# Side-chain changes in a minibinder against a Rhizorhabdus monooxygenase

The target is an antibiotic biosynthesis monooxygenase from Rhizorhabdus.

Target sequence: MVYVVAELSVRPGTEAEFEAVAAELMQEVRAREPEVQLYQFTKIRGRDGVYRVIERYASEAALEKHMAEPHLRAAMEKMGPLLAARPQLEKCDPVGVA

Starting binder sequence: SLSEEDRKKAEKIVAKHRFIFDEYKALMDDEEASKLKEELKKEAVEEILKALKGKMSREEAEKFVEEFFDNN

Structure prediction before any mutation:
């Protein structure tokens, strides 16, 4: 079981476009990738235009498969020009059994 | 010489490839990340050459990608 947490910041005025792409991506992940157990874009309260992406994969293999999906690549191509800063991502192991 | 509009178009192309690299490098080892980085830079060069249709030489596009991808 692997967790990934990301922080993404978008340029002012691009929030609606970013969120539309994120919604489409979340829909495709949920429909096509059953081994992705959690895949949620969230807004950070009090920080306009800053998002936390919270992800959980059943295995390292599930993460590797997700990274190869064409729908992920397509979403990233749309999101990249909207970003105000380089993204930050961390792979995380669970503490204990949840 | 490149217009401001054409320069911004080239910058957007590199920005999307760079975002893909930034997302993936955190999730792979250094050797895999290095190979992916070079592939994405090459893809950005080809896309720039197509989008700008002779307004930028291959050498100019390669320099642009190298500078923008690594230093911005």
């Amino acid at each position: 079981m692997v967790y990934v947490v990301a922080e993404l910041s978008v340029r002012p005025g691009t929030e609606a476009e970013f969120e539309a792409v994120a919604a489409e991506l979340m829909q495709e992940v949920r429909a096509r990738e059953p081994e992705v157990q959690l895949y949620q874009f969230t807004k950070i309260r009090g920080r306009d235009g800053v998002y936390r992406v919270i992800e959980r994969y059943a295995s390292e293999a599930a993460l590797e498969k997700h990274m190869a999906e064409p729908h992920l690549r397509a979403a990233m191509e749309k999101m990249g020009p909207l970003l105000a800063a380089r993204p930050q991502l961390e792979k995380c192991d669970p503490v204990g059994v949840a | 010489s490149l217009s401001e509009e054409d320069r911004k178009k080239a910058e957007k192309i590199v920005a999307k490839h760079r975002f893909i690299f930034d997302e993936y490098k955190a999730l792979m080892d250094d050797e895999e990340a290095s190979k992916l980085k070079e592939e994405l830079k090459k893809e950005a060069v080809e896309e720039i050459l197509k989008a700008l249709k002779g307004k930028m030489s291959r050498e100019e596009a390669e320099k642009f990608v190298e500078e923008f991808f690594d230093n911005n």

All structures here are predictions, and every binding outcome is inferred from them rather than measured.

## Trial 1: Arg18 to Ala

Changing binder Arg18 to Ala lowers predicted binding relative to the starting design, which remains the parent. Arg18, in the first helix, lies against target Arg86 despite their shared positive charge. Alanine removes that repulsion, yet the variant cannot be placed reliably, suggesting that the long side chain contributes more than its charge costs.

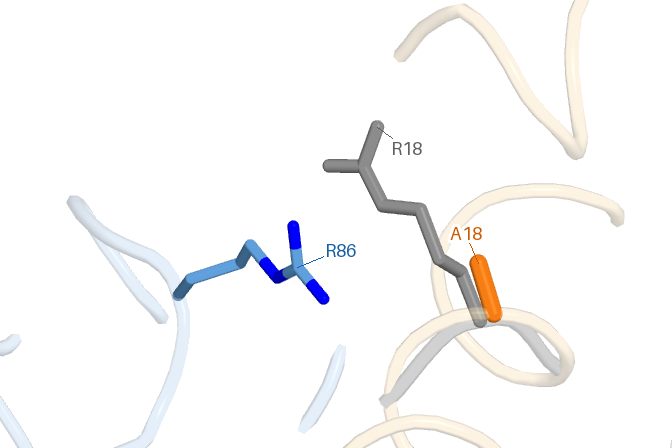
Arg18 to Ala beside target Arg86, with the old side chain gray, the new one orange and target residues blue. Throughout, dashed lines are the polar contacts of just the one model drawn; the text follows the consensus of the predictions, so the two can differ.

## Trial 2: Lys16 to Arg

The Lys16 to Arg variant has a looser predicted grip than the parent and is set aside. Lys16 rests on target Glu77 and Pro81. Arginine keeps the charge, but the binding pose becomes uncertain, perhaps because its broader tip fits this helical surface less well.

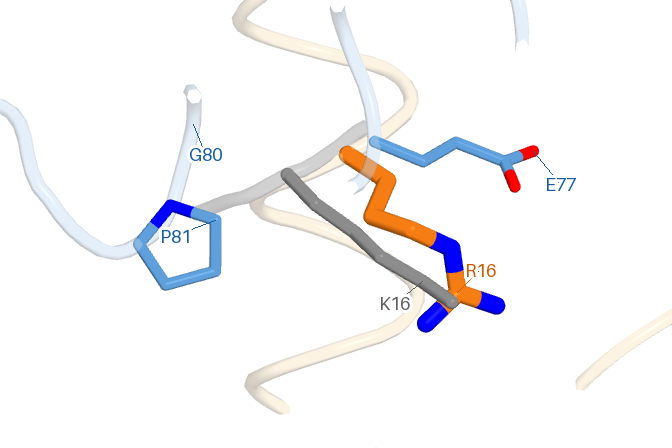
Lys16 to Arg, with target Glu77, Gly80 and Pro81.

## Trial 3: Arg18 to Pro

The computed effect of Arg18 to Pro is unfavorable, and Arg18 stays. No dependable pose emerges. Like alanine, proline lacks the reach that lets arginine lie along target Arg86, and it may also distort the binder's helix.

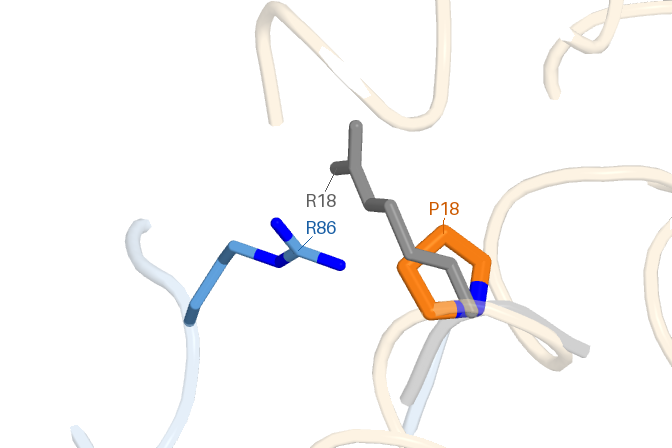
Arg18 to Pro beside target Arg86.

## Trial 4: Tyr24 to His

The Tyr24 to His variant is predicted to bind much more strongly and becomes the parent. Tyr24, in the first helix, hydrogen-bonds to the backbone of target Met67 and touches Met67, Leu72 and Met76. Histidine retains all of this except the Leu72 contact. The smaller ring may make the same bond with less crowding, although the contacts alone do not explain so large a gain.

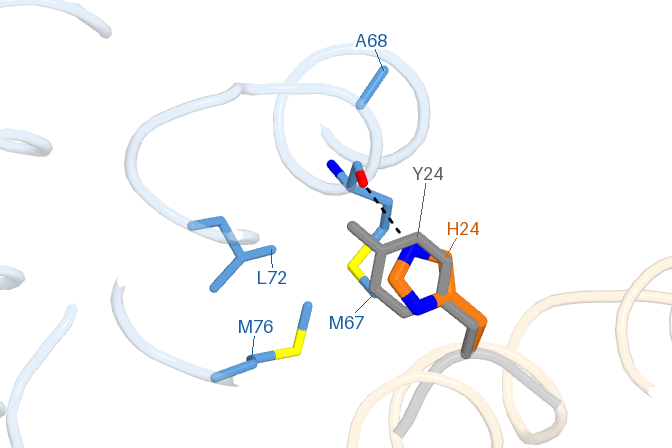
Tyr24 to His, with target Met67, Ala68, Leu72 and Met76.

## Trial 5: Ile20 to Gln and Asp22 to Gly

With Ile20 to Gln and Asp22 to Gly, modelled binding falls sharply, and neither change is kept. In the parent, Ile20 sits against target Arg73 and Met76, while Asp22 forms a salt bridge with target Arg86 and touches Pro87. The variant has no reliable pose. Lost hydrophobic packing, the missing charge and glycine's tendency to loosen helices could each contribute.

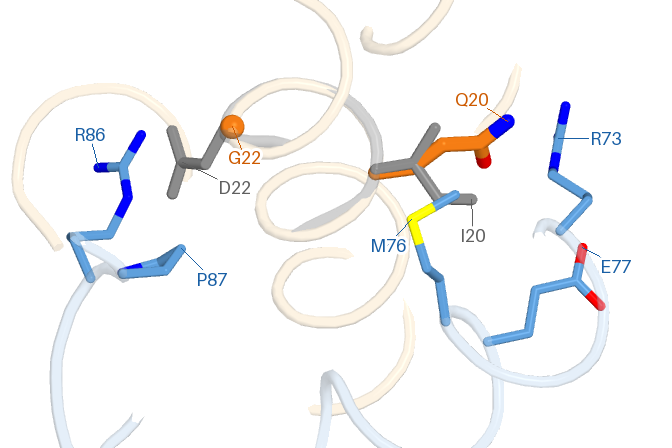
Ile20 to Gln and Asp22 to Gly, overlaid on the parent's pose, with target Arg73, Met76, Glu77, Arg86 and Pro87.

## Trial 6: Asp22 to Gln and Ala26 to Phe

Combining Asp22 to Gln with Ala26 to Phe loosens the predicted grip greatly, so the parent stands. The variant's position on the target is unresolved. Neutral glutamine cannot form the salt bridge to target Arg86, and phenylalanine may be too bulky where Ala26 meets target Leu89. The trial does not separate these effects.

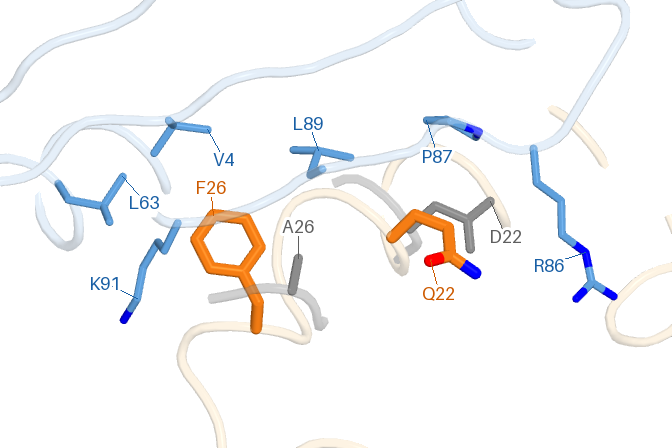
Asp22 to Gln and Ala26 to Phe, with target residues including Arg86, Pro87, Leu89 and Lys91.

## Trial 7: Asp22 to Glu and Leu40 to Tyr

Together, Asp22 to Glu and Leu40 to Tyr are unfavorable for predicted binding and are dropped. Glu22 preserves the salt bridge to target Arg86 and the Pro87 contact. In the second helix, Tyr40 only grazes target Arg73, as leucine does.

Elsewhere, binder Asp70 gains a backbone hydrogen bond to Arg86, and binder Lys25 is no longer near that like charge. However, binder Glu43 loses its salt bridge with Arg73, which may outweigh both benefits.

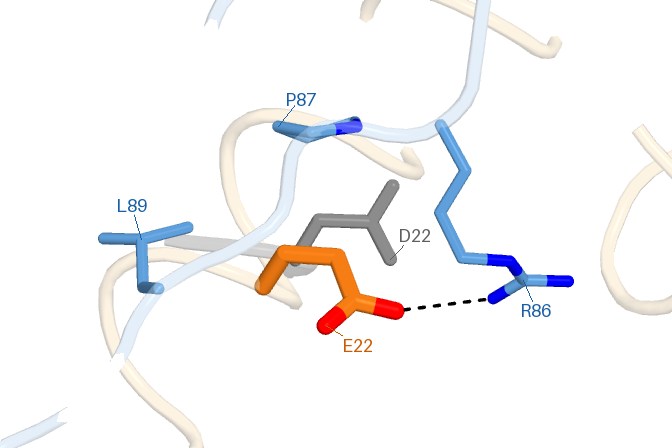
Asp22 to Glu, with target Arg86, Pro87 and Leu89.

## Trial 8: Phe19 to Tyr

The Phe19 to Tyr variant is expected to bind far less strongly and is discarded. Phe19 projects from the first helix into a nonpolar pocket formed by target Leu8, Met76, Met79, Gly80, Leu83 and Pro87. Tyrosine touches the same residues, so the penalty plausibly comes from burying its hydroxyl without a hydrogen-bonding partner.

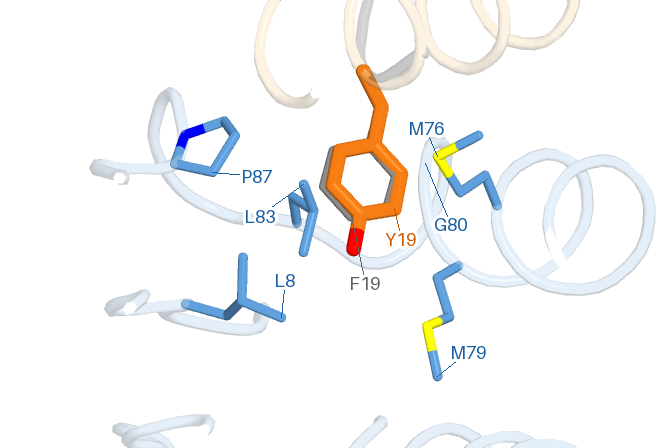
Phe19 to Tyr among target Leu8, Met76, Met79, Gly80, Leu83 and Pro87.

## Trial 9: Ala15 to Gln

After Ala15 to Gln, modelled binding stays about level, and the parent is retained. Ala15, in the first helix, just brushes target Gly80 and Pro81. Glutamine makes fuller contact with Pro81, but this peripheral packing appears to add little.

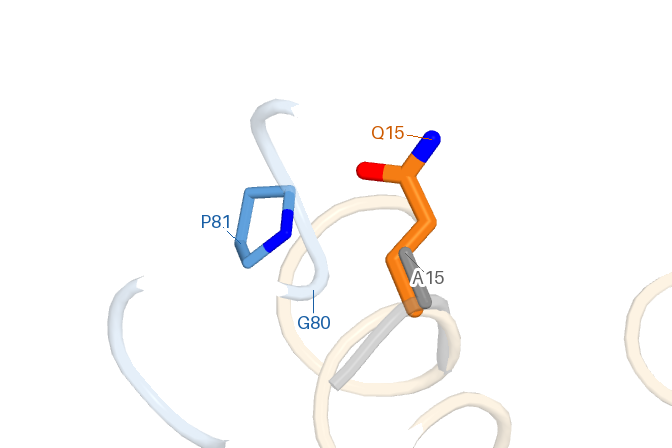
Ala15 to Gln beside target Gly80 and Pro81.

## Trial 10: Phe19 to Leu

Phe19 to Leu gives a much looser predicted grip and is not kept. The pocket contacts of Phe19 give way to an uncertain pose. Leucine is also hydrophobic, so its shorter, branched shape is the likelier problem.

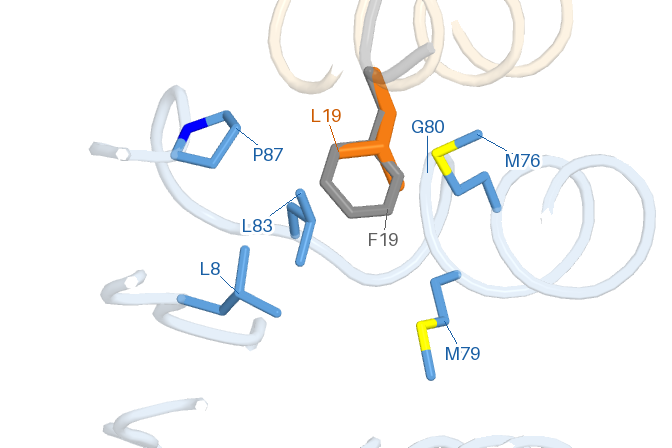
Phe19 to Leu among target Leu8, Met76, Met79, Gly80, Leu83 and Pro87.

## Trial 11: Ala15 to Met and His24 to Leu

The joint effect of Ala15 to Met and His24 to Leu on computed binding is unfavorable, leaving the parent in place. Met15 finds no stable contact. Leu24 still touches target Met67 and Met76 but cannot hydrogen-bond to the Met67 backbone, a plausible though unisolated cause.

Contacts also shift along the helix. Binder Lys12 and Lys16 leave target Pro81, and Arg18 leaves target Arg86. Meanwhile, binder Glu23 reaches target Pro87, and Leu27 reaches target Val4 and Leu89.

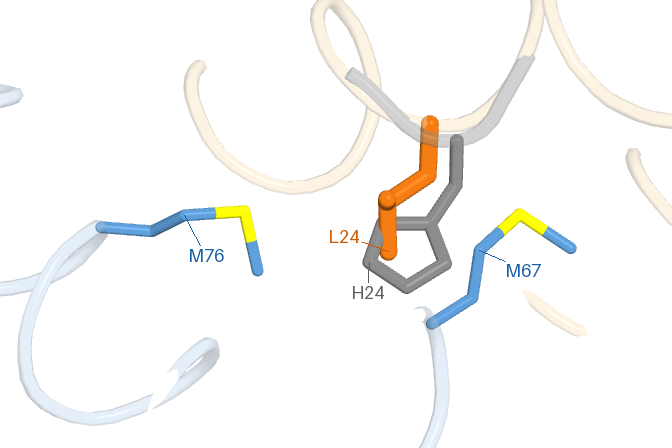
His24 to Leu, with target Met67 and Met76.

## Trial 12: Asp22 to Ala

The Asp22 to Ala variant is predicted to bind far more weakly and is set aside. Alanine cannot pair with target Arg86, and no trustworthy pose is found. This single change isolates the importance of Asp22. Glycine and glutamine here also accompany an uncertain pose, whereas glutamate retains one, suggesting that negative charge anchors the binder to this target loop.

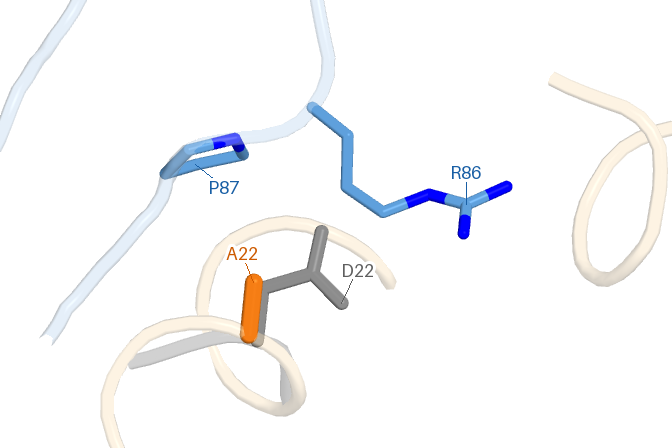
Asp22 to Ala beside target Arg86 and Pro87.

## Trial 13: Phe19 to Met

With Phe19 to Met, predicted binding moves neither up nor down appreciably, so Phe19 stays. Methionine keeps the pocket contacts except target Leu8, and binder Ala15 settles against target Pro81. A long, flexible, nonpolar side chain seems able to adapt to the pocket where branched leucine and hydroxyl-bearing tyrosine do not.

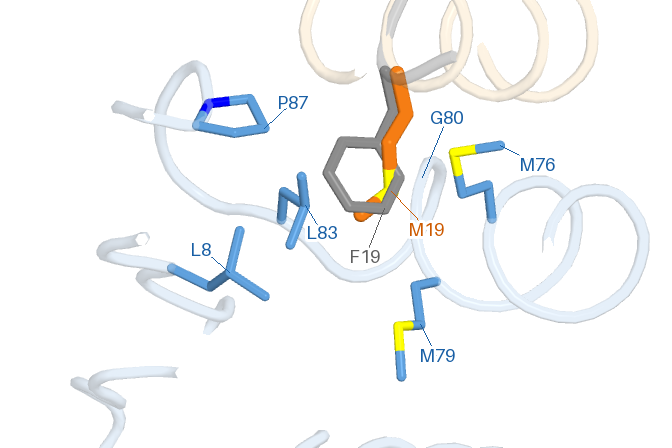
Phe19 to Met among target Leu8, Met76, Met79, Gly80, Leu83 and Pro87.

## Trial 14: His17 to Tyr and Glu32 to Lys

His17 to Tyr with Glu32 to Lys tightens the modelled grip, and both changes pass into the parent. Position 17, in the first helix, only skims target Arg73 with either side chain. Position 32, in the second helix, has no lasting target contact before or after. The contacts do not explain the gain, and neither change can be credited alone.

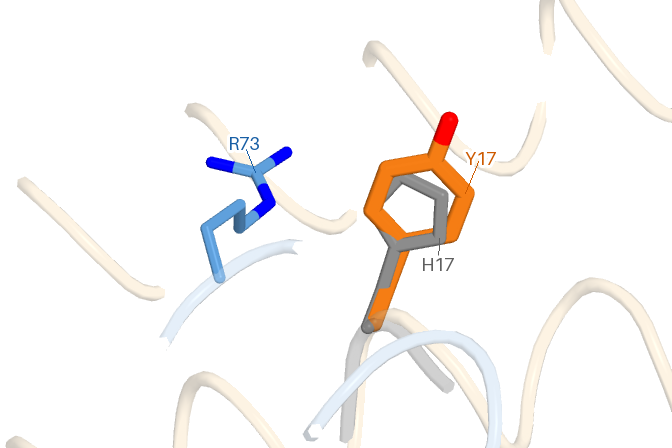
His17 to Tyr near target Arg73.

## Trial 15: Phe19 to Val and Leu27 to Lys

Phe19 to Val with Leu27 to Lys is strongly unfavorable for predicted binding, and the pair is dropped. Val19 no longer reaches target Leu8 or Met79, probably leaving the pocket underfilled. Lys27 keeps leucine's contacts with target Val4, Leu63 and Met67, loses target Lys91, and forms a salt bridge with target Glu55.

Binder Glu23 now lies near the like-charged Glu55, while binder Lys12 and His24 lose target Pro81 and Met76, respectively. The new salt bridge evidently fails to offset the combined costs.

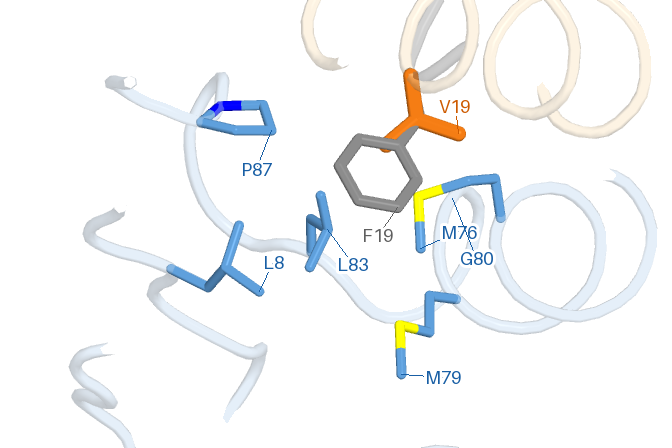
Phe19 to Val among target Leu8, Met76, Met79, Gly80, Leu83 and Pro87.

## Trial 16: Ile20 to Val

The Ile20 to Val variant is expected to bind about as strongly as the parent and is not adopted. Valine meets target Arg73 and Met76 just as isoleucine does, so the extra carbon appears dispensable.

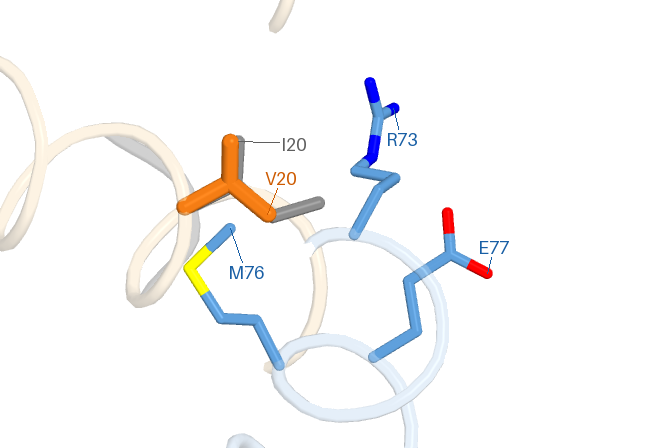
Ile20 to Val, with target Arg73, Met76 and Glu77.

## Trial 17: Lys41 to Glu

Lys41 to Glu raises modelled binding, and this variant becomes the parent. Neither side chain at this second-helix position holds a target contact, but binder Asn71 gains a backbone hydrogen bond to target Arg86. The charge reversal may act indirectly, through the binder's conformation or overall charge.

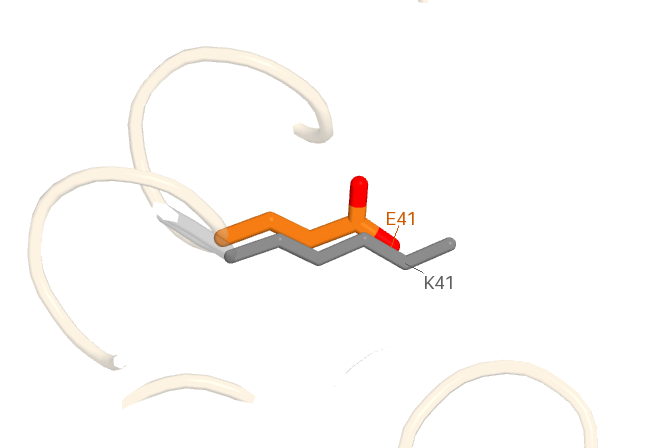
Lys41 to Glu, with no target residue close enough to be drawn.

## Trial 18: Glu23 to Val

Glu23 to Val gives a tighter predicted grip and is carried forward. Glu23, in the first helix, holds a charge against hydrophobic target Met76 and Leu89. Valine keeps both contacts and adds target Met67, so a compact nonpolar group probably suits this patch better. Binder Leu27 gains contact with Leu89 and a backbone hydrogen bond to target Lys91, although His24 loses Met76.

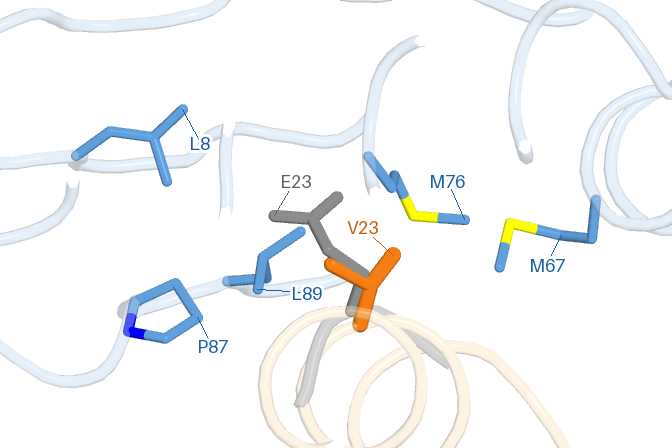
Glu23 to Val, with target Leu8, Met67, Met76, Pro87 and Leu89.

## Trial 19: Ile20 to Tyr and Phe69 to Trp

The computed effect of Ile20 to Tyr with Phe69 to Trp is unfavorable, and the parent is retained. Tyr20 still contacts target Arg73 and Met76, and Trp69, in the third helix, preserves the backbone hydrogen bond to target Arg86. However, binder Lys16 loses target Pro81, and Leu27 trades target Val4 and Leu89 for Leu63. Either larger ring may nudge the first helix from its seat.

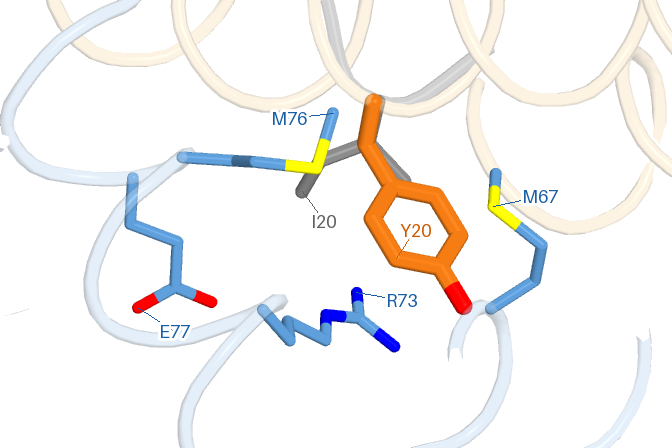
Ile20 to Tyr, with target Met67, Arg73, Met76 and Glu77.

## The resulting design

The best design comes from trial 18 and carries His17 to Tyr, Glu23 to Val, Tyr24 to His, Glu32 to Lys and Lys41 to Glu. It is predicted to bind far better than the starting design, and its interface is modelled with confidence.

Final binder sequence: SLSEEDRKKAEKIVAKYRFIFDVHKALMDDEKASKLKEELEKEAVEEILKALKGKMSREEAEKFVEEFFDNN

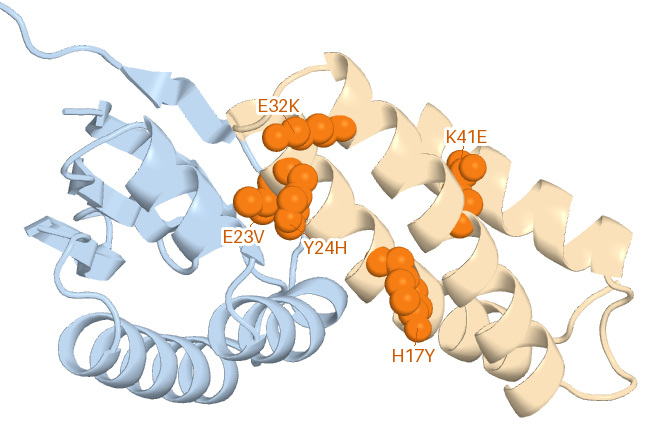
The whole final complex, with the target pale blue, the binder pale orange and side chains that differ from the start as orange spheres.

## What the target wants from a binder

The predictions favor a helix that presents a nonpolar face flanked by specific polar contacts. Binder position 19 fills the pocket around target Met76, Met79 and Leu83, where phenylalanine and methionine perform similarly. Isoleucine or valine suits position 20, and valine is preferred to glutamate at 23. Binder Ala26 and Leu27 extend this face onto the target's strands around Leu89.

At the edges, the models favor histidine at 24, hydrogen-bonded to the target Met67 backbone, and aspartate at 22, paired with target Arg86. They also favor keeping binder Lys16 and Arg18. Binder Glu43 forms a salt bridge with target Arg73, and Phe69 makes a backbone hydrogen bond to Arg86. Positions with little or no target contact can matter too, for reasons that remain unclear.

The predictions argue against a hydroxyl or a short, branched side chain at 19, removing the charge at 22, and shortening Arg18 merely to relieve repulsion. Added bulk at 20, 26, 40 or 69 also accompanies weaker predicted binding, though each of those changes is tested only alongside another.